The surface that this nanobody covered on its target, a bacterial SiaC family regulatory phosphoprotein domain-containing protein, consisted mostly of β-strands, with aromatic and aliphatic side chains among charged ones and several acidic residues in the adjoining loops. All structures and binding outcomes here were computed, and none was measured.

Target sequence: MKSLHIEADDDTPKVYLDPDAGIFLLEGKSLPENAFDFYEPILKWVEAFFNSENTTQKTAVNFNLDYFNTASSKQIAKLLKIIENSPASETVTVKWHYDEEDTDMLKAGKRYGKLIKIHFEFIENPEED

Starting nanobody: QLQLVESGGGLVQPGGSLRLSCEASGFISSDSIDAWYRQAPGKQRELVAFIFFFGAPSYADSVKGRFTISRDNAKNTVYLQMNSLRPEDTAIYYCAKIQFIPGRRGETYWGKGTPVTVSS

Predicted structure:
């Protein structure tokens, strides 16, 4: 299946979903003017990949977000729900990254972890030098 | 063009340690993913560890707790510290860098590989 690469912009995250590399990552700020339009291709990609008969290997999906708005929060929930409802629900780990002092980001990830029945790991980023 | 050169591989006894280095030369984007892969004889290449430019490392389950990826941006060098080595860690280890340049697709660059053998 083809990878999905979206460049980061001032208000939208980098998206790097590459099965051949084994790396699945959303990184940066998520403040799109239209969160539905921005996330729609991502949601479609995730649905196609994780409902594929070939997704039997353990997969880590990494969220390393600095900030996201309420509209993005709803789209992230939809993304996670797609994975939860897929055959891959038992083989995916969500790696939720947060900066050392960003208690709000950690709390957001823990809220998703309580609502979505997928294995979550919460990973504190080291301080940037 | 970006070039990657691995070093630090070799023969080591089970339980031993090795530190692999991957030195990059040429143009290096400020937005990159650094990764280590390995390929054992007769097996597909597998991801061992990766790190974003600003993020925490991620590891394959098989090496978690034993291997540590790190980087020294001043030296353009990425390291893989391998502790408590086991015979199943025997493989050719490759570093990779995925660069993101505005207006271009991400490009992956590979080193030539450095062999690691873990045996008595």
């Amino acid at each position: 299946m083809k990878s999905l690469h979206i460049e980061a912009d001032d208000d939208t995250p980098k998206v790097y979903l590459d099965p051949d590399a084994g790396i699945f990552l959303l990184e940066g700020k998520s403040l799109p003017e239209n969160a539905f339009d921005f996330y729609e291709p991502i949601l479609k990609w995730v649905e196609a990949f994780f409902n594929s008969e070939n997704t039997t290997q353990k997969t880590a999906v990494n969220f390393n977000l600095d900030y996201f708005n309420t509209a993005s929060s709803k789209q992230i929930a939809k993304l996670l729900k797609i994975i939860e409802n897929s055959p891959a629900s038992e083989t995916v780990t969500v790696k939720w990254h947060y900066d050392e002092e960003d208690t709000d980001m950690l709390k957001a990830g823990k809220r998703y972890g309580k609502l979505i029945k997928i294995h979550f790991e919460f990973i504190e980023n080291p301080e940037e030098d | 063009q970006l070039q990657l050169v691995e070093s630090g591989g070799g023969l080591v006894q089970p339980g031993g340690s090795l530190r692999l280095s991957c030195e990059a030369s040429g143009f290096i984007s400020s937005d990159s993913i650094d990764a280590w892969y390995r390929q054992a004889p007769g097996k597909q290449r597998e991801l061992v560890a990766f790190i974003f430019f600003f993020g925490a490392p991620s590891y394959a389950d098989s090496v978690k707790g034993r291997f540590t990826i790190s980087r020294d941006n001043a030296k353009n060098t990425v390291y893989l510290q391998m502790n408590s080595l086991r015979p199943e860690d025997t493989a050719i280890y490759y570093c990779a860098k995925i660069q993101f340049i505005p207006g271009r697709r991400g490009e992956t660059y590979w080193g030539k590989g450095t062999p690691v053998t873990v045996s008595s």

Numbering ran sequentially along each chain, without an antibody scheme. Initially, binder Ile33, Phe50, Phe52, Ile98 and Phe100 covered a patch that included target Tyr16, Ile23 and Leu25. Each variant was made from, and compared with, the incumbent, the best design so far.

The first variant carried Pro57→Thr in the binder's CDR2, where proline had no lasting contact with the target. It was predicted to bind far better and became the incumbent. Threonine only grazed target His97, but the pose shifted, bringing binder Phe53 against target Lys14 and Tyr16. Removing proline's backbone constraint may have let the loop settle differently.

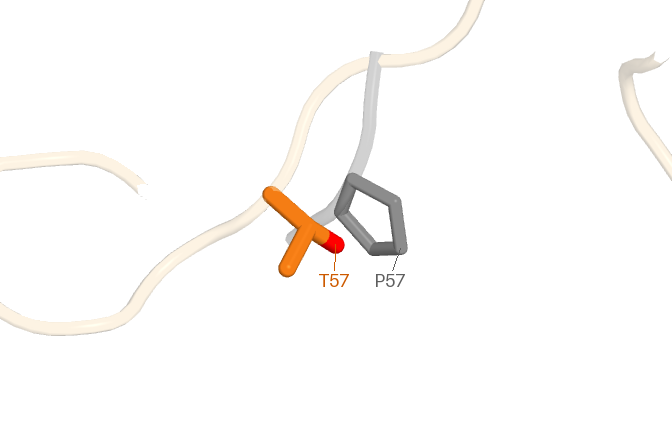
Pro57→Thr, with the old side chain gray and the new one orange; target residues, blue in other close-ups, were too distant to draw. These views use one predicted model apiece and draw its polar contacts as dashes; the text follows the consensus of the predictions, so the two can differ.

In CDR3, Phe100→His replaced a ring that rested on target His5 and Tyr16. Predicted binding was far worse. No reliable pose emerged, though the more polar histidine may have suited this aromatic patch less well.

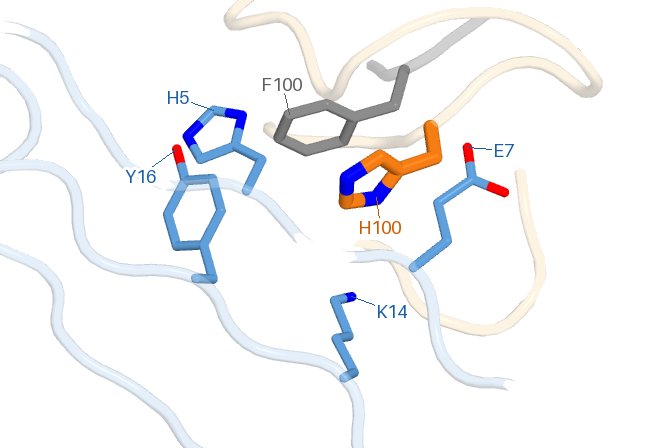
Phe100→His beside target His5, Glu7, Lys14 and Tyr16.

Phe54→Asn altered a CDR2 residue that lay against target Glu27 and Gly28, its backbone hydrogen-bonded to that glutamate. The modelled interface deteriorated sharply. Asparagine instead formed a hydrogen bond with target Asn64, apparently a poor exchange for the lost contacts.

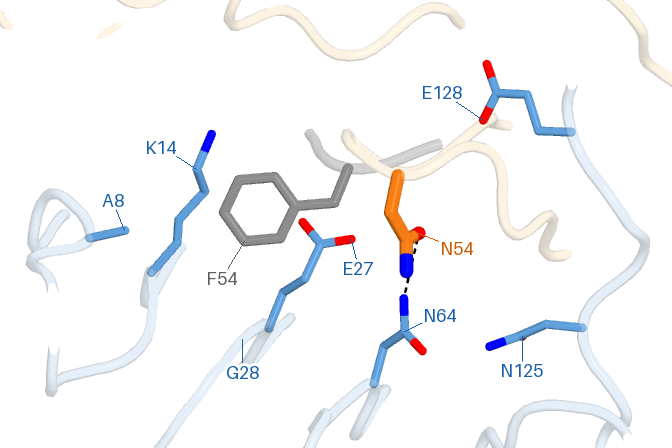
Phe54→Asn with target Glu27, Gly28 and Asn64.

Ala56→Thr enlarged a CDR2 residue that brushed target Glu27, Asn64, His97 and Asn125. This was predicted to impair binding greatly. The nanobody adopted a different pose, with threonine hydrogen-bonding to target Glu47 and touching Asn51, which suggested that the original site had little room for a branched side chain.

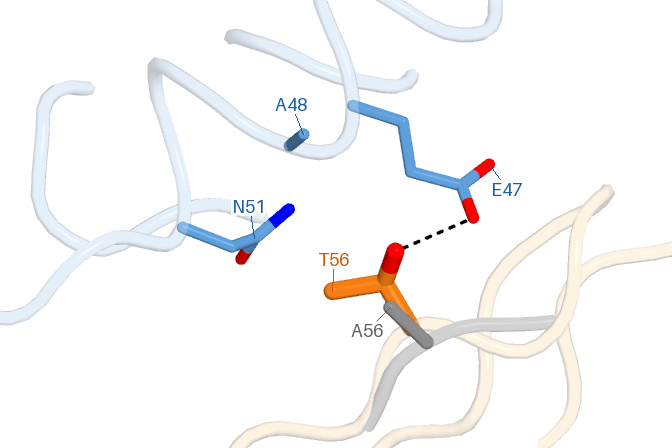
Ala56→Thr near target Glu47, Ala48 and Asn51, with the old binder superposed on the new pose.

Phe52→Gln exchanged the CDR2 ring spanning target Leu25, Glu27, Asn62, Asn64 and His97 for an amide. The variant was predicted to bind much worse. The pose changed, and glutamine formed hydrogen bonds with target Asn51 and the Ile82 backbone. The broad ring had probably anchored the loop across the strands.

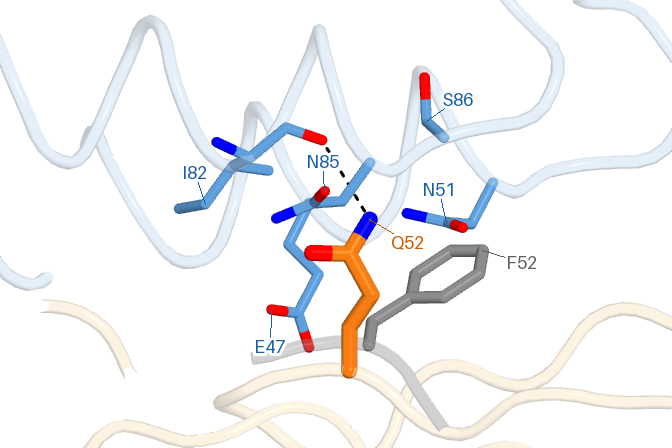
Phe52→Gln near target Glu47, Asn51, Ile82 and Asn85, with the old binder superposed on the new pose.

Next came Gly55→Pro, at a CDR2 glycine in faint contact with target Glu27. The modelled interface deteriorated badly, leaving no dependable pose. Proline may have forbidden a backbone turn that glycine allowed.

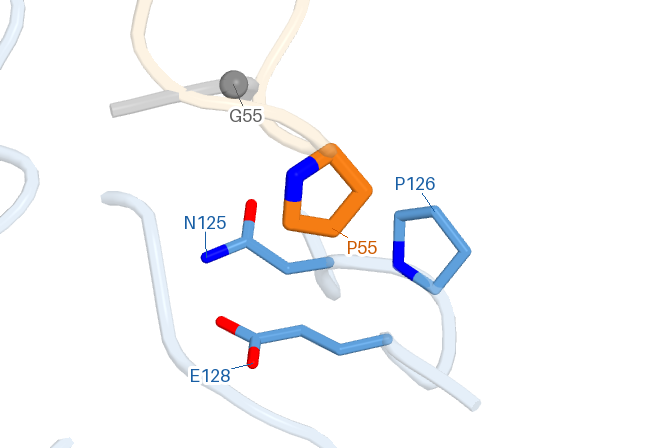
Gly55→Pro with target Asn125, Pro126 and Glu128.

Phe53→Leu changed a CDR2 residue that leaned on target Lys14, Tyr16 and Leu25 and made a backbone hydrogen bond to Glu27. A large loss of binding was predicted. The nanobody could not be placed with confidence; perhaps leucine could not reproduce the ring's packing in this incumbent.

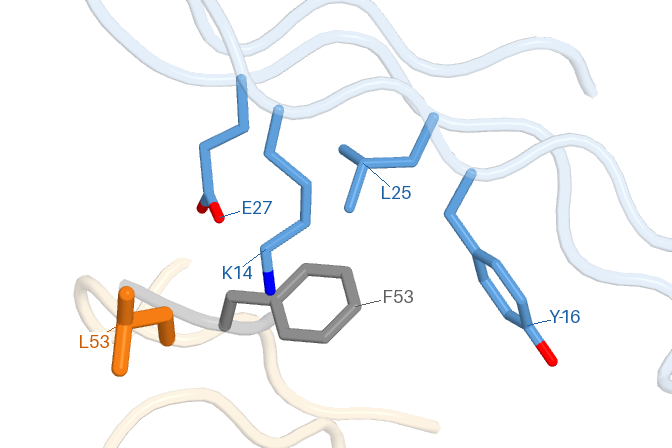
Phe53→Leu with target Lys14, Tyr16, Leu25 and Glu27.

One variant combined Phe54→Pro and Phe100→His, removing the binder rings that met target Glu27 and Gly28, and His5 and Tyr16, respectively. It was predicted to bind worse. Proline made only glancing contacts, histidine hydrogen-bonded to target Glu7, and binder Asp31 lost its salt bridge with target Lys14. Lost packing probably contributed, but the contacts did not clearly explain why the pair cost less than Phe100→His alone.

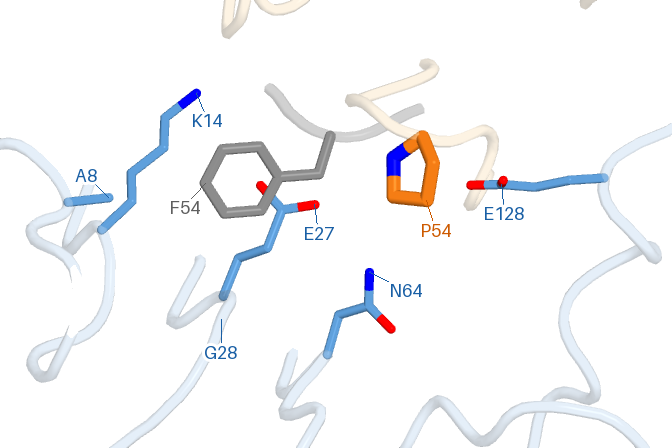
Phe54→Pro with target Glu27, Gly28, Asn64 and Glu128.

Asp31→Arg reversed the CDR1 charge paired with target Lys14 and close to Glu7, while Ala56→Lys lengthened the binder residue skimming target Glu27 and His97. Together they were predicted to impair binding severely, and the pose was uncertain. Repulsion from target Lys14, crowding at binder position 56, or both could have been responsible.

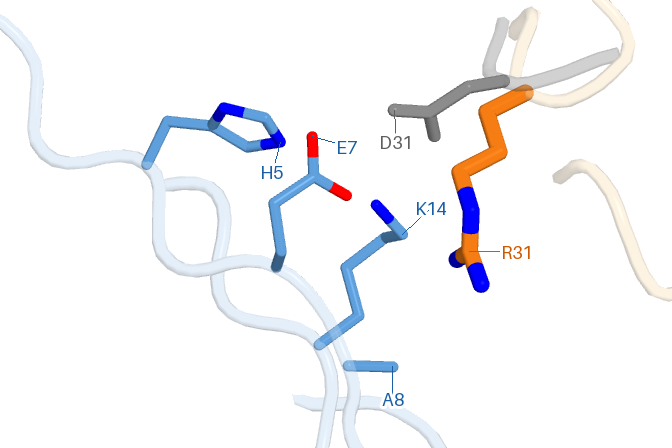
Asp31→Arg near target Glu7 and Lys14, with the variant superposed on the earlier pose.

Ala56→Gln put a long, neutral side chain where binder alanine lightly met target Glu27, Asn64, His97 and Asn125. Predicted binding fell steeply, with no trustworthy pose. As with threonine, added bulk was a plausible cause.

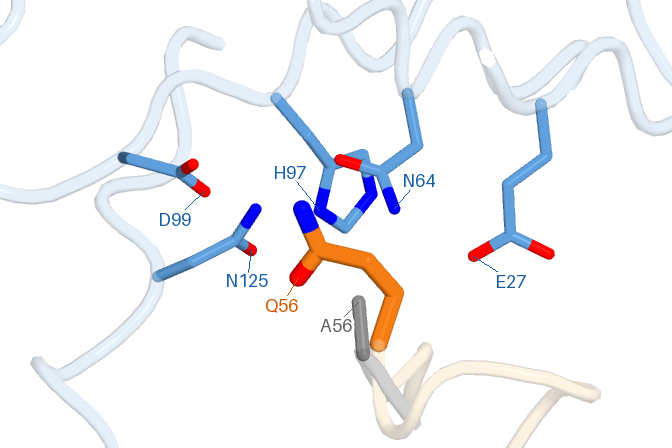
Ala56→Gln near target Glu27, Asn64, His97 and Asn125, with the variant superposed on the earlier pose.

Ser58→Leu replaced a CDR2 serine hydrogen-bonded to target Asn62. The modelled interface became far worse, and its geometry was unresolved. Larger and lacking a hydroxyl, leucine probably fitted this polar spot poorly.

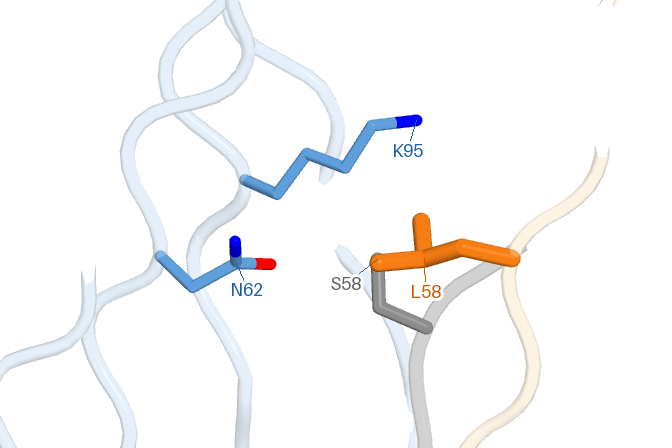
Ser58→Leu beside target Asn62 and Lys95.

Phe54→Arg, at the binder ring on target Glu27 and Gly28, was paired with Gly106→Pro, at a CDR3 residue with no persistent contact. The modelled interface improved greatly, and both mutations joined Thr57 in the incumbent. Arginine formed salt bridges with target Asp66 and Asp99, while proline nestled against target His5 and Tyr16. Binder Phe53 now lay on target Glu27, with a backbone hydrogen bond to Asn64. Charge pairing and added nonpolar contact could each have helped, but neither mutation was tested alone.

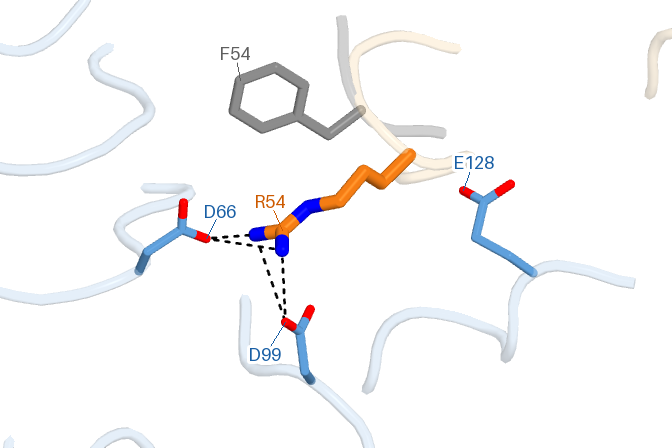
Phe54→Arg near target Asp66, Asp99 and Glu128, with the old binder superposed on the new pose.

Thr57→Trp and Gly103→Ile followed. The binder's threonine had grazed target His97 and Ile123, and its glycine had a backbone hydrogen bond to target Glu7. This variant was predicted to bind worse. Tryptophan reached target Pro126 and isoleucine kept the backbone bond, but binder Arg54 lost target Asp99 and binder Phe53 lost its bond to target Asn64. These losses may have outweighed the new packing.

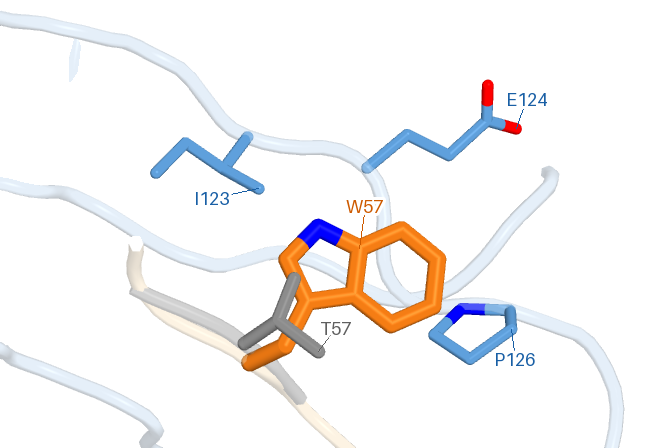
Thr57→Trp with target Ile123, Glu124 and Pro126.

Ala56→Pro and Ser58→Thr changed two CDR2 residues, the first now resting on target His97 and the second hydrogen-bonded to target Lys95. The pair was predicted to impair binding greatly. Threonine preserved that bond, but proline lay against target Asn125, and the links to target Asp99 and Asn64 again disappeared. The loop had possibly been distorted, though neither mutation could be singled out.

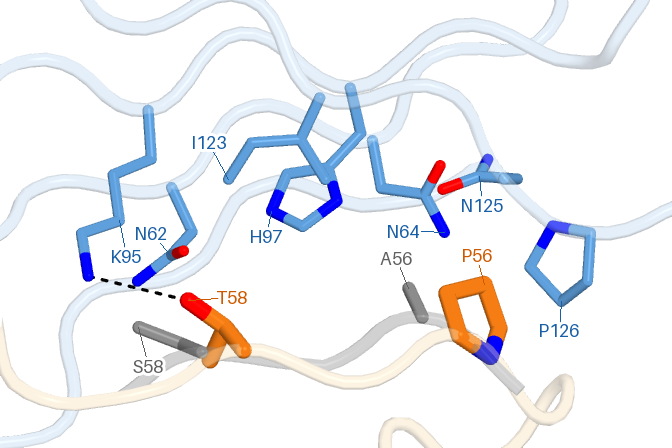
Ala56→Pro and Ser58→Thr with target Asn62, Lys95, His97 and Asn125.

Phe53→Gly removed the side chain of the binder residue that pressed on target Glu27 and bonded through its backbone to Asn64. The variant was predicted to bind better and became the incumbent. Glycine scarcely reached target Glu27, but binder Phe52 regained its packing there. Unlike the leucine variant, this one contained Arg54 and Pro106; in that setting the ring may have become dispensable, and a flexible backbone useful.

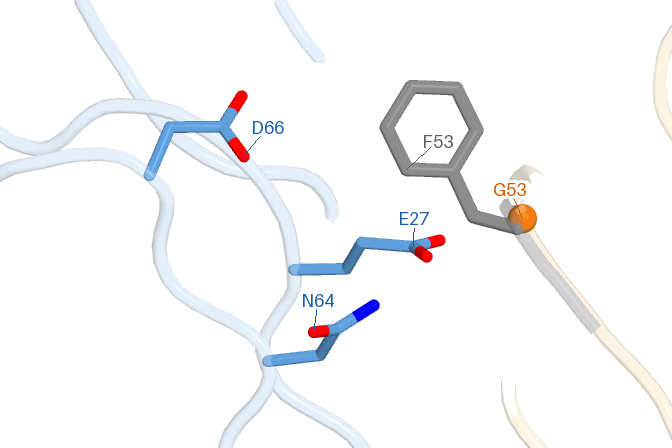
Phe53→Gly with target Glu27, Asn64 and Asp66.

Ser29→Phe, at a CDR1 position without stable target contact, came with Thr57→Arg, at the binder residue brushing target His97 and Ile123. Predicted binding was essentially unchanged, so the incumbent stayed. Phenylalanine found no lasting partner and arginine added only a faint touch on target Pro126, consistent with both positions being peripheral.

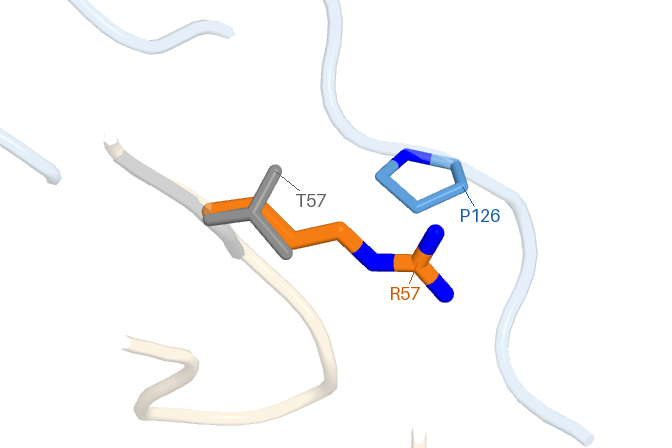
Thr57→Arg beside target Pro126.

The best design overall carried Phe53→Gly, Phe54→Arg, Pro57→Thr and Gly106→Pro. It was predicted to bind far better than the starting nanobody, with a confidently modelled interface.

Final sequence: QLQLVESGGGLVQPGGSLRLSCEASGFISSDSIDAWYRQAPGKQRELVAFIFGRGATSYADSVKGRFTISRDNAKNTVYLQMNSLRPEDTAIYYCAKIQFIPGRRPETYWGKGTPVTVSS

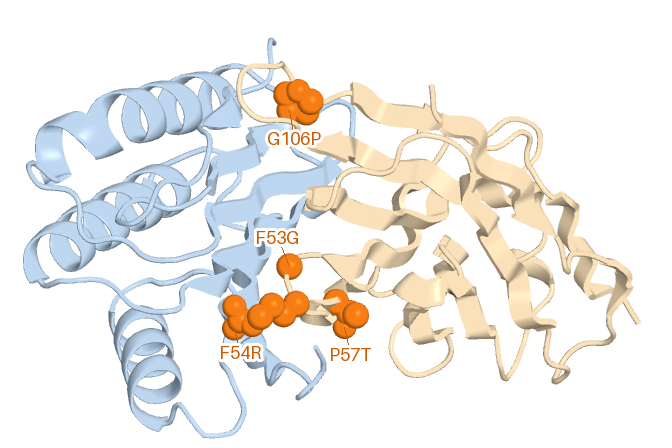
The whole final complex, with the target pale blue, the binder pale orange and the side chains that differed from the start as orange spheres.

Against this target, the predictions favored a nonpolar core bordered by complementary charges. The core called for aromatic rings at binder position 52, over target Leu25 and His97, and position 100, over target His5 and Tyr16. Binder Ile33, Phe50, Ile98 and Pro106 completed the cover of target Tyr16 and Ile23. Around it, binder Asp31 paired with target Lys14, and binder Arg54 with target Asp66 and Asp99, although the benefit of Arg54 was never separated from that of Pro106. Framework Asp61 and Lys64, never varied, bridged to target Lys58 and Glu121.

In CDR2, the predictions preferred small residues: Gly55, Ala56, a hydrogen-bonding Ser58 and, once Arg54 and Pro106 were present, Gly53. They argued against proline at binder positions 55 and 57, added bulk at 56, leucine at 58, asparagine at 54, and polar replacements for the rings at 52 and 100.